Student: The target is 6-carboxy-5,6,7,8-tetrahydropterin synthase from Lactobacillaceae.

Target sequence: MSNKVLTYRLRTFINATHAVRWQGVQGVAHPHTWELILDIQPMTYPQPMKFEDIETVINDSIAVFSGEFLNTVAPFDDINPTLENFAEVLFDILTTALLKISCQLLDLSVGESPTRFINIALAQD

Starting nanobody, numbered sequentially: QLQLVESGGGLVQAGGSMRLSCAASRNISLLRMGWHRQAPGKQRELVAKIFLIFITYADSVKGRFTISRDNTKNTVYLQMNSLKVEDTAVYYCAALNMFVGETYWGQGTQVTVSS

Computed backbone of the complex, before any changes:
């Protein structure tokens, strides 16, 4: 009869440049420090997990984008690297990686600046 | 090592349909999967690719071909409808692992469209 759910909230950053394409034409390149905020539910509750183990999985899975011009890095060599599309790709990458350590990604916020975030969350049943 | 095995090719009359399959030896959920084709005397060209929810088709096949995937079977499909003689080619399955930057290719399967 528990009505409480444990989630881990973790924050990390990606330094990357992107240029949104308009009708297939690459626009002006903009560097960002992309902020990621993750709410993660361990499937092993009440068994505790080390933050460091979760952080390692997160950071390894997104390292391919760090320091890059996103437009030159798959999948954004094809997919338009908008905030929305970046968040969609990151959500699926992080979900797959976290499942390997028996964790479910419930919520991801991605910010291109401190005041502009998009949020993706699993739909409530 | 990722292995890709295509199947489903053969002879078909123009206007007909054919479904190609590509079975992968490992999980494909974070791979960019695709179909390419090479007709005699021509360069290999992209037909379709799929990554997560994102799908791209070559203009020459839009509306006639559909790419899909079944991650539980590690398999990618190409449904080809309204086939034309110019669709005759060897069709290759491809997988891009973005984390290592490597592309893996299958051996190809022949598709021949007769008039």
């Amino acid at each position: 009869m528990s009505n409480k759910v444990l989630t881990y909230r973790l924050r990390t950053f990606i330094n990357a440049t992107h240029a949104v394409r308009w009708q297939g034409v690459q626009g002006v390149a903009h560097p960002h420090t992309w902020e990621l905020i993750l709410d993660i539910q361990p499937m092993t509750y009440p068994q505790p997990m080390k933050f460091e183990d979760i952080e390692t999985v997160i950071n390894d899975s997104i390292a391919v984008f760090s320091g890059e011009f996103l437009n030159t890095v798959a999948p954004f060599d094809d997919i338009n690297p908008t905030l929305e599309n970046f968040a969609e790709v990151l959500f699926d990458i992080l979900t797959t990686a976290l499942l390997k350590i028996s964790c479910q990604l419930l919520d991801l916020s991605v910010g291109e600046s401190p005041t502009r975030f998009i949020n993706i969350a699993l739909a409530q049943d | 090592q990722l292995q890709l095995v295509e199947s489903g090719g053969g002879l078909v009359q123009a206007g007909g349909s054919m479904r190609l399959s590509c079975a992968a030896s490992r999980n494909i959920s974070l791979l960019r999967m695709g179909w390419h084709r090479q007709a005699p005397g021509k360069q290999r060209e992209l037909v379709a690719k799929i990554f997560l929810i994102f799908i791209t088709y070559a203009d020459s096949v839009k509306g006639r071909f559909t790419i899909s995937r079944d991650n539980t079977k590690n398999t990618v499909y190409l449904q080809m409808n309204s086939l034309k003689v110019e669709d005759t080619a060897v069709y290759y399955c491809a997988a891009l692992n973005m984390f290592v930057g490597e592309t893996y290719w299958g051996q190809g399967t022949q598709v021949t469209v007769s008039s």

Tutor: Every structure and binding outcome here comes from prediction, with nothing measured.

Student: What happens to binding when the nanobody carries L52Q in CDR2?

Tutor: Predicted binding deteriorates. The edit trades a hydrophobic side chain for a polar amide, but neither the start nor this variant has a reliable placement on the target, so contacts cannot say why. The start remains the working design.

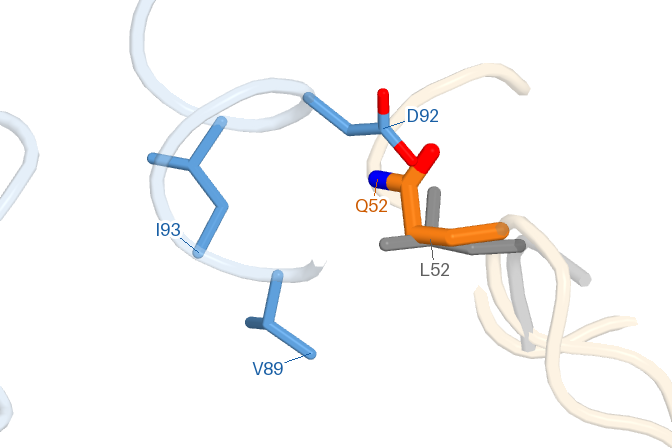
L52Q with target V89, D92 and I93, showing the old side chain in gray, the new one in orange and target residues in blue. Throughout, dashed lines are the polar contacts of just the one model drawn; a bond that most other predictions lack is treated as absent in the text.

Student: Is M98F with F99L, both in CDR3, deleterious to binding?

Tutor: Yes, the pair is predicted to be deleterious. Both positions stay hydrophobic while the aromatic ring moves one place earlier. The binding geometry is uncertain, and the two effects cannot be separated.

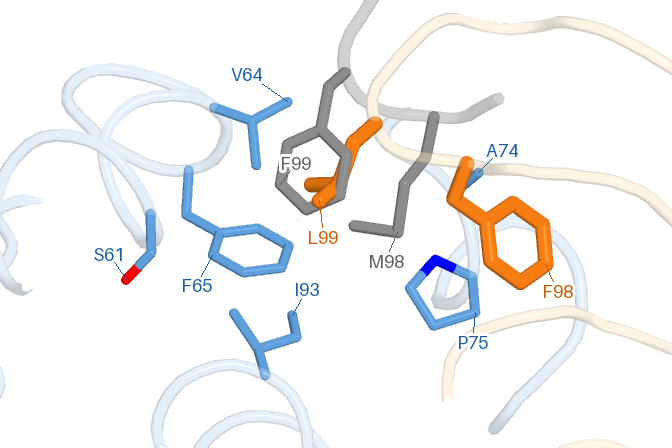
M98F and F99L with target F65, A74, P75 and I93.

Student: In the model, does F54W in CDR2 tighten or loosen the complex?

Tutor: It loosens the modelled complex. Tryptophan offers a larger aromatic surface, but neither ring has a dependable partner on the target.

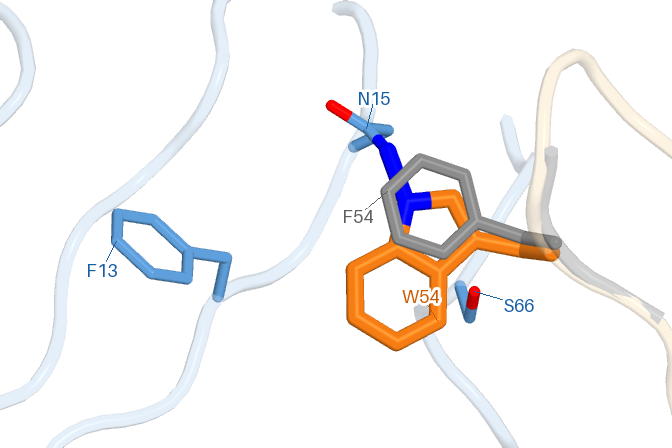
F54W with target F13, N15 and S66, the old binder overlaid on the new pose.

Student: Can you tell me whether M98R in CDR3 damages the interface?

Tutor: Yes, predicted binding suffers. A flexible hydrophobic residue becomes positively charged, though the placement is too uncertain to show what that charge meets.

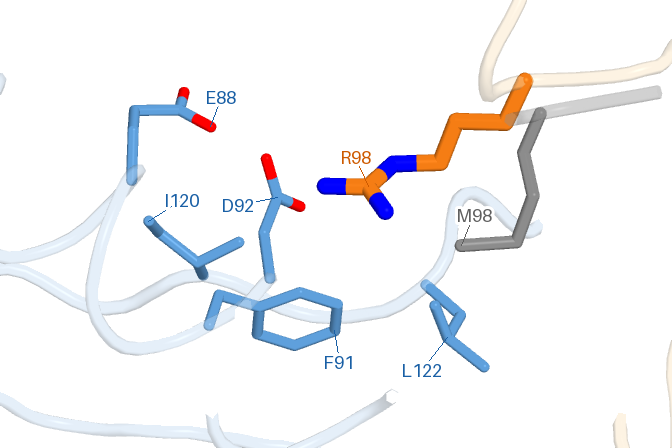
M98R with target E88, F91 and D92, the old binder overlaid on the new pose.

Student: What happens with R32Y in CDR1?

Tutor: Binding is expected to deteriorate. The binder gives up a positive charge for an aromatic ring and still finds no well-defined position on the target.

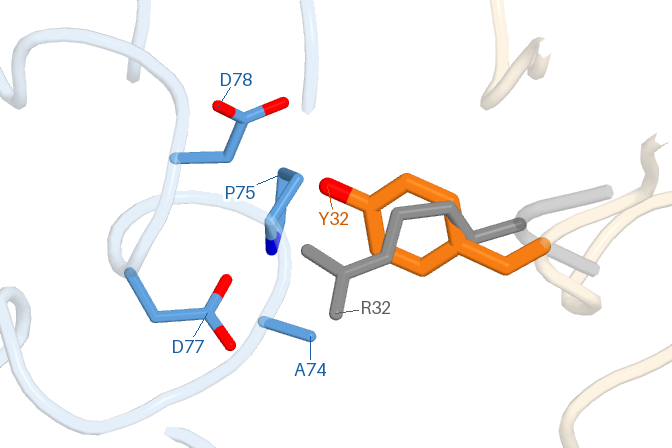
R32Y with target A74, P75, D77 and D78.

Student: Is L30Y, also in CDR1, deleterious?

Tutor: Yes, according to the prediction. Tyrosine is bulkier than leucine and adds a hydroxyl, but there are no trustworthy contacts to explain the decline.

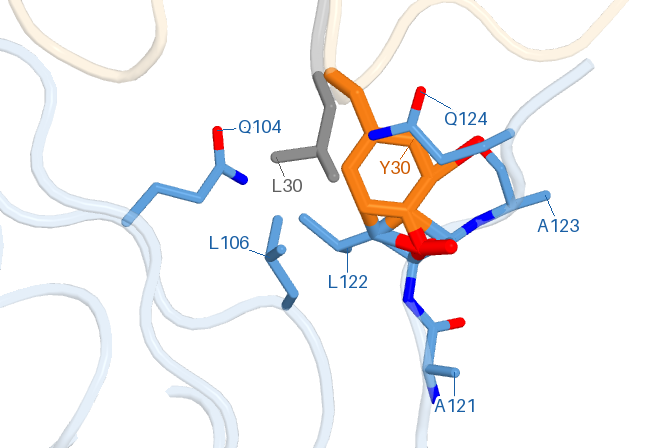
L30Y with target Q104, L106 and L122, the old binder overlaid on the new pose.

Student: Does L52K in CDR2 with F99D in CDR3 tighten or loosen the complex?

Tutor: It loosens the modelled complex. Two hydrophobic side chains become charged, but there is no credible placement to interpret, and neither edit can take the blame alone.

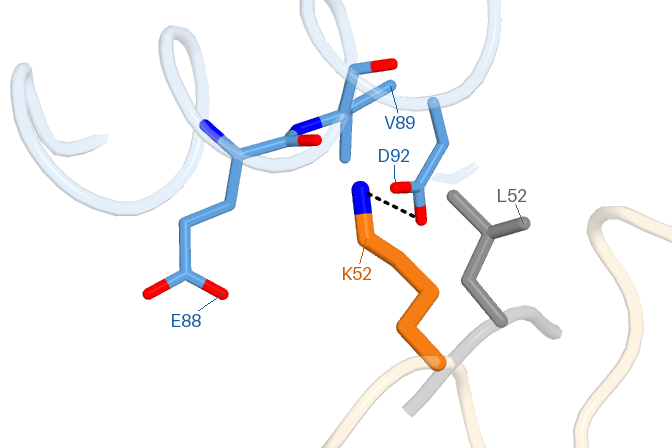
L52K with target E88, V89 and D92.

Student: Does L30D in CDR1 damage the interface?

Tutor: Yes, predicted binding suffers, with no reliable contacts to explain it. Both a large aromatic and a small acid fare worse than leucine, which may reflect a preference for an aliphatic side chain here. The working design is still the starting sequence.

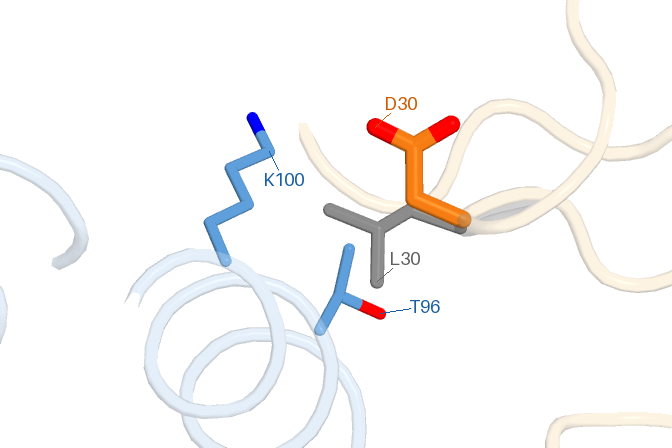
L30D with target T96 and K100, the old binder overlaid on the new pose.

Student: What happens when the binder carries S29Y in CDR1 and I53R in CDR2?

Tutor: Predicted binding improves greatly, and the nanobody now takes a well-defined position on a largely helical patch. Binder Y29 lies against target D92 and hydrogen bonds to it. Binder R53 hydrogen bonds to target N85 and rests against E88, forming a salt bridge. Long side chains that donate hydrogen bonds plausibly suit this acidic surface, though neither edit is isolated. Both enter the working design.

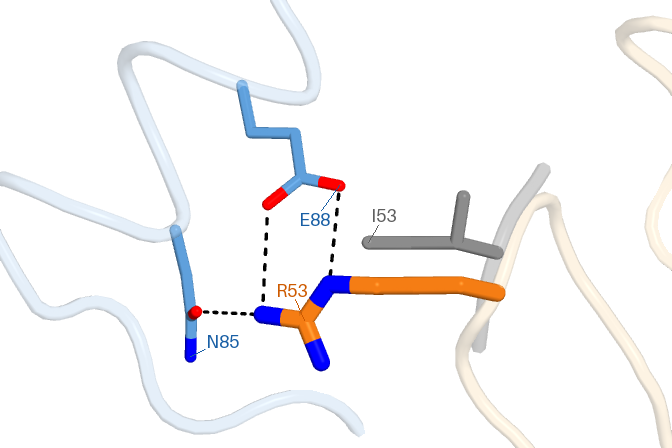
I53R with target N85 and E88.

Student: Is Y29E in CDR1 with F54R in CDR2 deleterious?

Tutor: Yes, severely so in the prediction, and the placement becomes unreliable. The variant removes the tyrosine bonded to target D92 and the phenylalanine resting on target I79 and N85. Glutamate may be repelled by D92, and arginine may replace the ring poorly, but either could dominate.

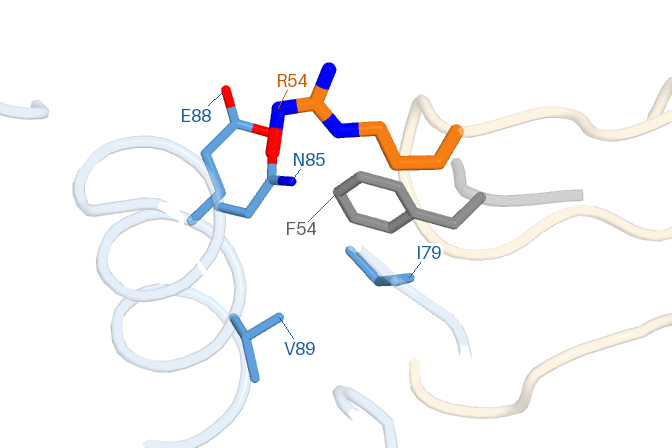
F54R with target I79, N85, E88 and V89.

Student: Does L30R with R32I, both in CDR1, tighten or loosen the complex?

Tutor: It loosens the modelled complex greatly. In the working design, L30 nestles against target D92, I93 and T96, while binder R32 forms a salt bridge with target D77. The variant has no clear position despite keeping the loop's net charge, which suggests that the location of charged and hydrophobic groups matters.

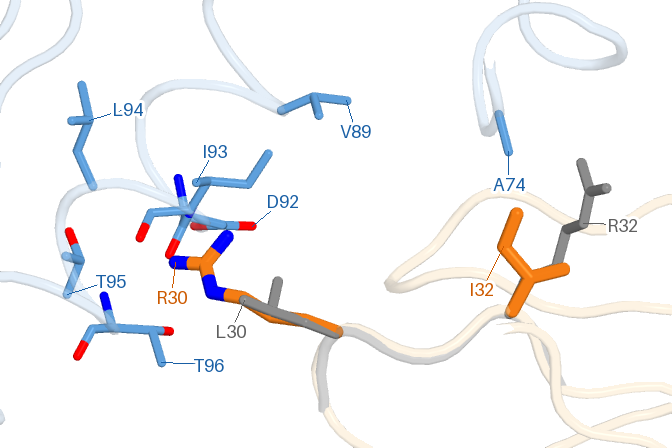
L30R and R32I with target A74, D92, I93 and T96, the variant overlaid on the earlier design's pose.

Student: Can you tell me whether R32L in CDR1 with L52F in CDR2 damages the interface?

Tutor: Yes, binding is expected to suffer. Binder position 32 loses its salt bridge to target D77, and leucine only grazes P75. Binder F52 keeps leucine's contact with target D92 but loses V89. Neighbours shift too: binder Y29 leaves target D92, hydrogen bond included, for T96, binder F51 moves from target V89 to I93, and binder F54 gains target V89. The lost polar bonds may outweigh the new packing.

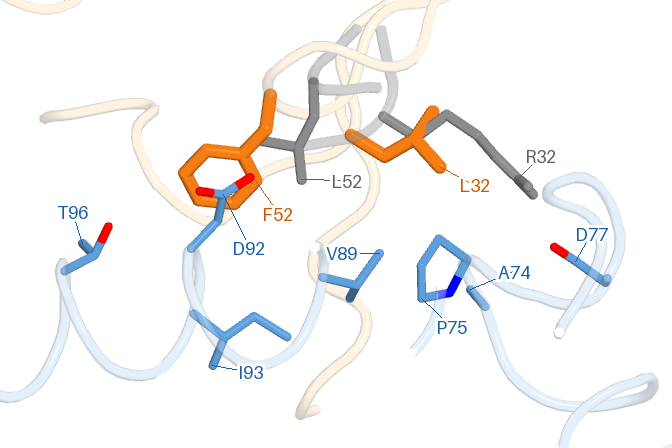
L52F and R32L with target P75, D77, V89 and D92.

Student: What happens with F54W in CDR2 of the present working design?

Tutor: Predicted binding improves. Tryptophan keeps phenylalanine's contacts with target I79 and N85 and extends over E88 and V89. The same edit is unfavorable in the starting sequence, so the larger ring seems to help only once the binder is seated here. W54 is carried forward.

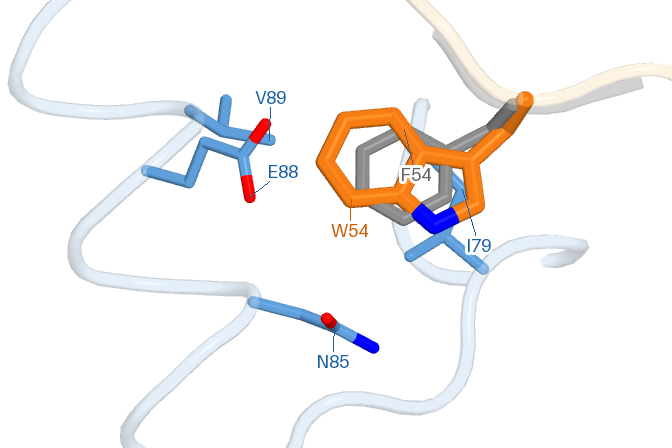
F54W with target I79, N85, E88 and V89.

Student: Is K49H in CDR2 deleterious?

Tutor: No, it is predicted to be advantageous. Lysine lies against target D78 and forms a salt bridge, whereas histidine keeps the packing and makes a hydrogen bond. A shorter, less flexible side chain may cost less to hold in place. H49 joins the working design.

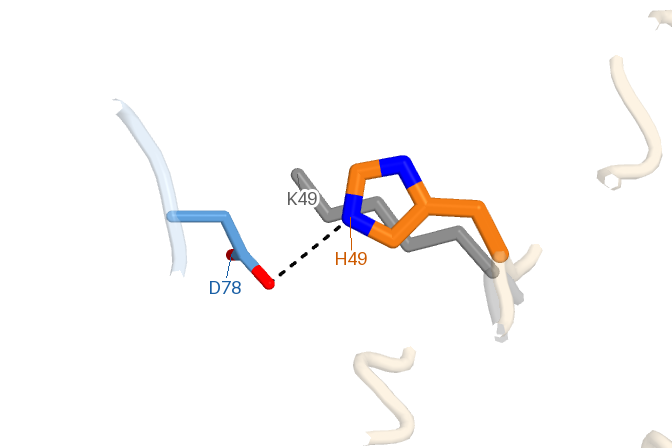
K49H with target D78.

Student: Does L96F with M98F, both in CDR3, tighten or loosen the complex?

Tutor: It loosens the computed complex greatly. Binder F96 rests on target A74, which leucine only brushes. Binder M98 fits against target F65, A74 and P75, but binder F98 meets target V64 and I93 instead. Leaving that patch may be costly, though the pair cannot establish it.

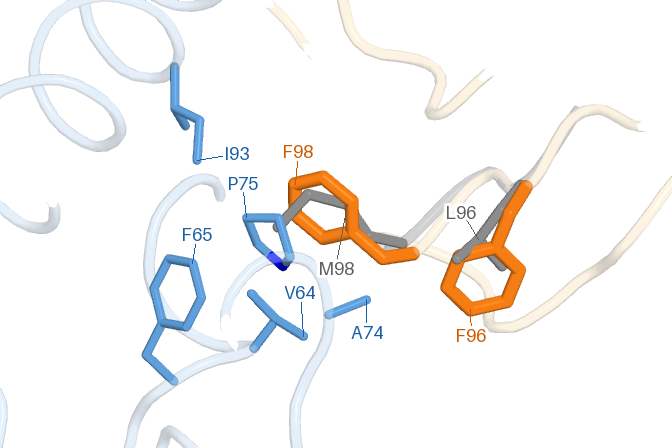
M98F and L96F with target V64, F65, A74, P75 and I93.

Student: Does L96Y alone damage the interface?

Tutor: No, predicted binding holds about level. Tyrosine makes fuller contact with target A74 than leucine does, without evident benefit, so the working design keeps L96. Tolerance of a ring here points tentatively to M98F as the trouble in the previous variant.

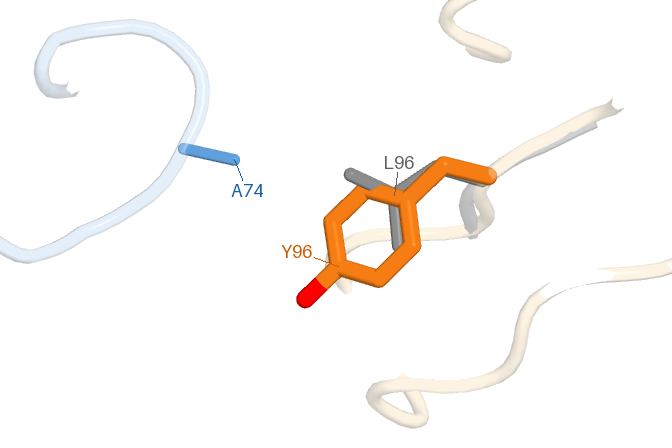
L96Y with target A74.

Student: What happens with Y29R in CDR1 and F99I in CDR3?

Tutor: Binding is predicted to deteriorate sharply. Binder R29 forms a salt bridge with target D92 in place of tyrosine's hydrogen bond and packing. Binder I99 loses phenylalanine's contact with target I93 and merely skims D60 and S61, while binder L52 loses target V89. The new charge pair apparently cannot make up for the lost packing.

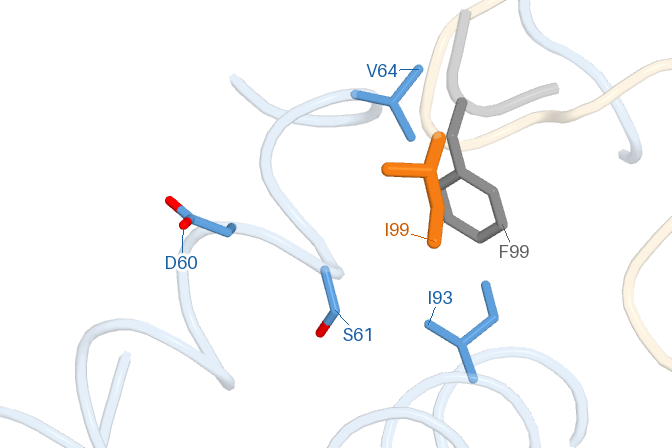
F99I with target D60, S61, V64 and I93.

Student: Is T56K in CDR2 deleterious?

Tutor: No, it is roughly neutral in the model. Threonine's hydrogen bond to target D78 gives way to packing and a salt bridge with the same residue, perhaps an even trade. The working design keeps T56.

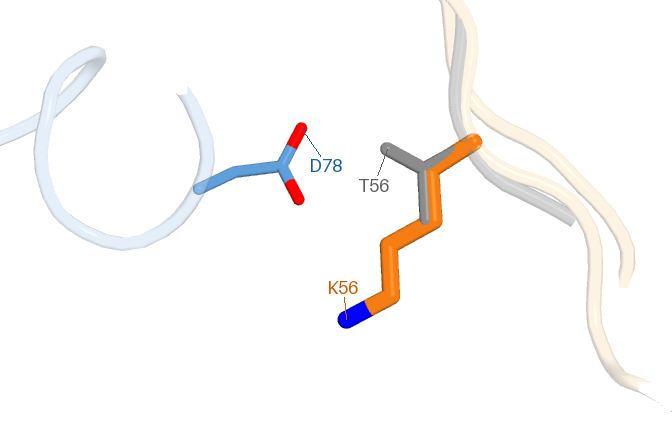
T56K with target D78.

Student: Does M98Y in CDR3 tighten or loosen the complex?

Tutor: It loosens the modelled complex greatly. Tyrosine keeps target A74 and reaches V64 and I93, but loses F65 and P75. This resembles the shift with phenylalanine, suggesting that flexible methionine fits where a rigid ring cannot.

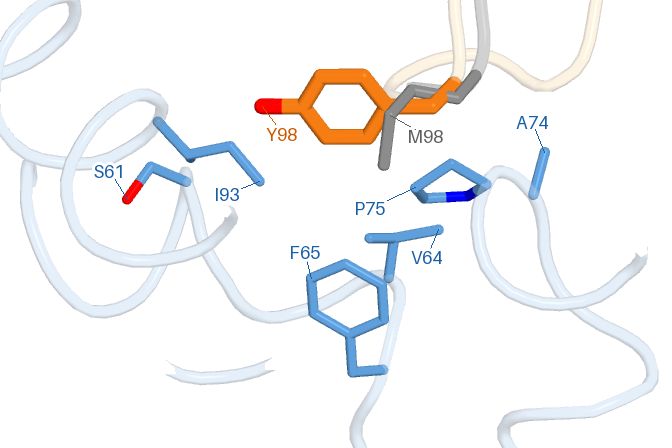
M98Y with target V64, F65, A74, P75 and I93.

Student: Which design is best overall?

Tutor: The working design with S29Y, K49H, I53R and F54W, which is predicted to bind far better than the start and has a confidently modelled interface.

Its sequence: QLQLVESGGGLVQAGGSMRLSCAASRNIYLLRMGWHRQAPGKQRELVAHIFLRWITYADSVKGRFTISRDNTKNTVYLQMNSLKVEDTAVYYCAALNMFVGETYWGQGTQVTVSS

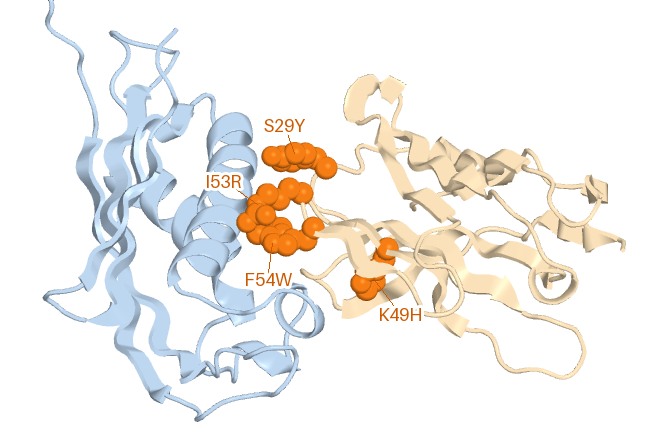
The whole final complex, with the target pale blue, the binder pale orange and side chains that differ from the start as orange spheres.

Student: What does this target want from a binder?

Tutor: The predictions favor polar partners for its acidic residues: binder Y29 for target D92, binder R32 for target D77, binder H49 and T56 for target D78, and binder R53 for target E88 and nearby N85.

They also favor hydrophobic packing. Binder L30 and L52 cover the target helix from V89 to T96, the binder's aromatic F51 and W54 cover target I79 and V89, and binder F99 meets target I93. Flexible binder M98 suits target F65, A74 and P75.

They disfavor rings at binder position 98, and variants that put charges in place of these hydrophobic residues or remove R32 or Y29, though much of that evidence comes from paired edits. An added salt bridge does not by itself ensure better predicted binding.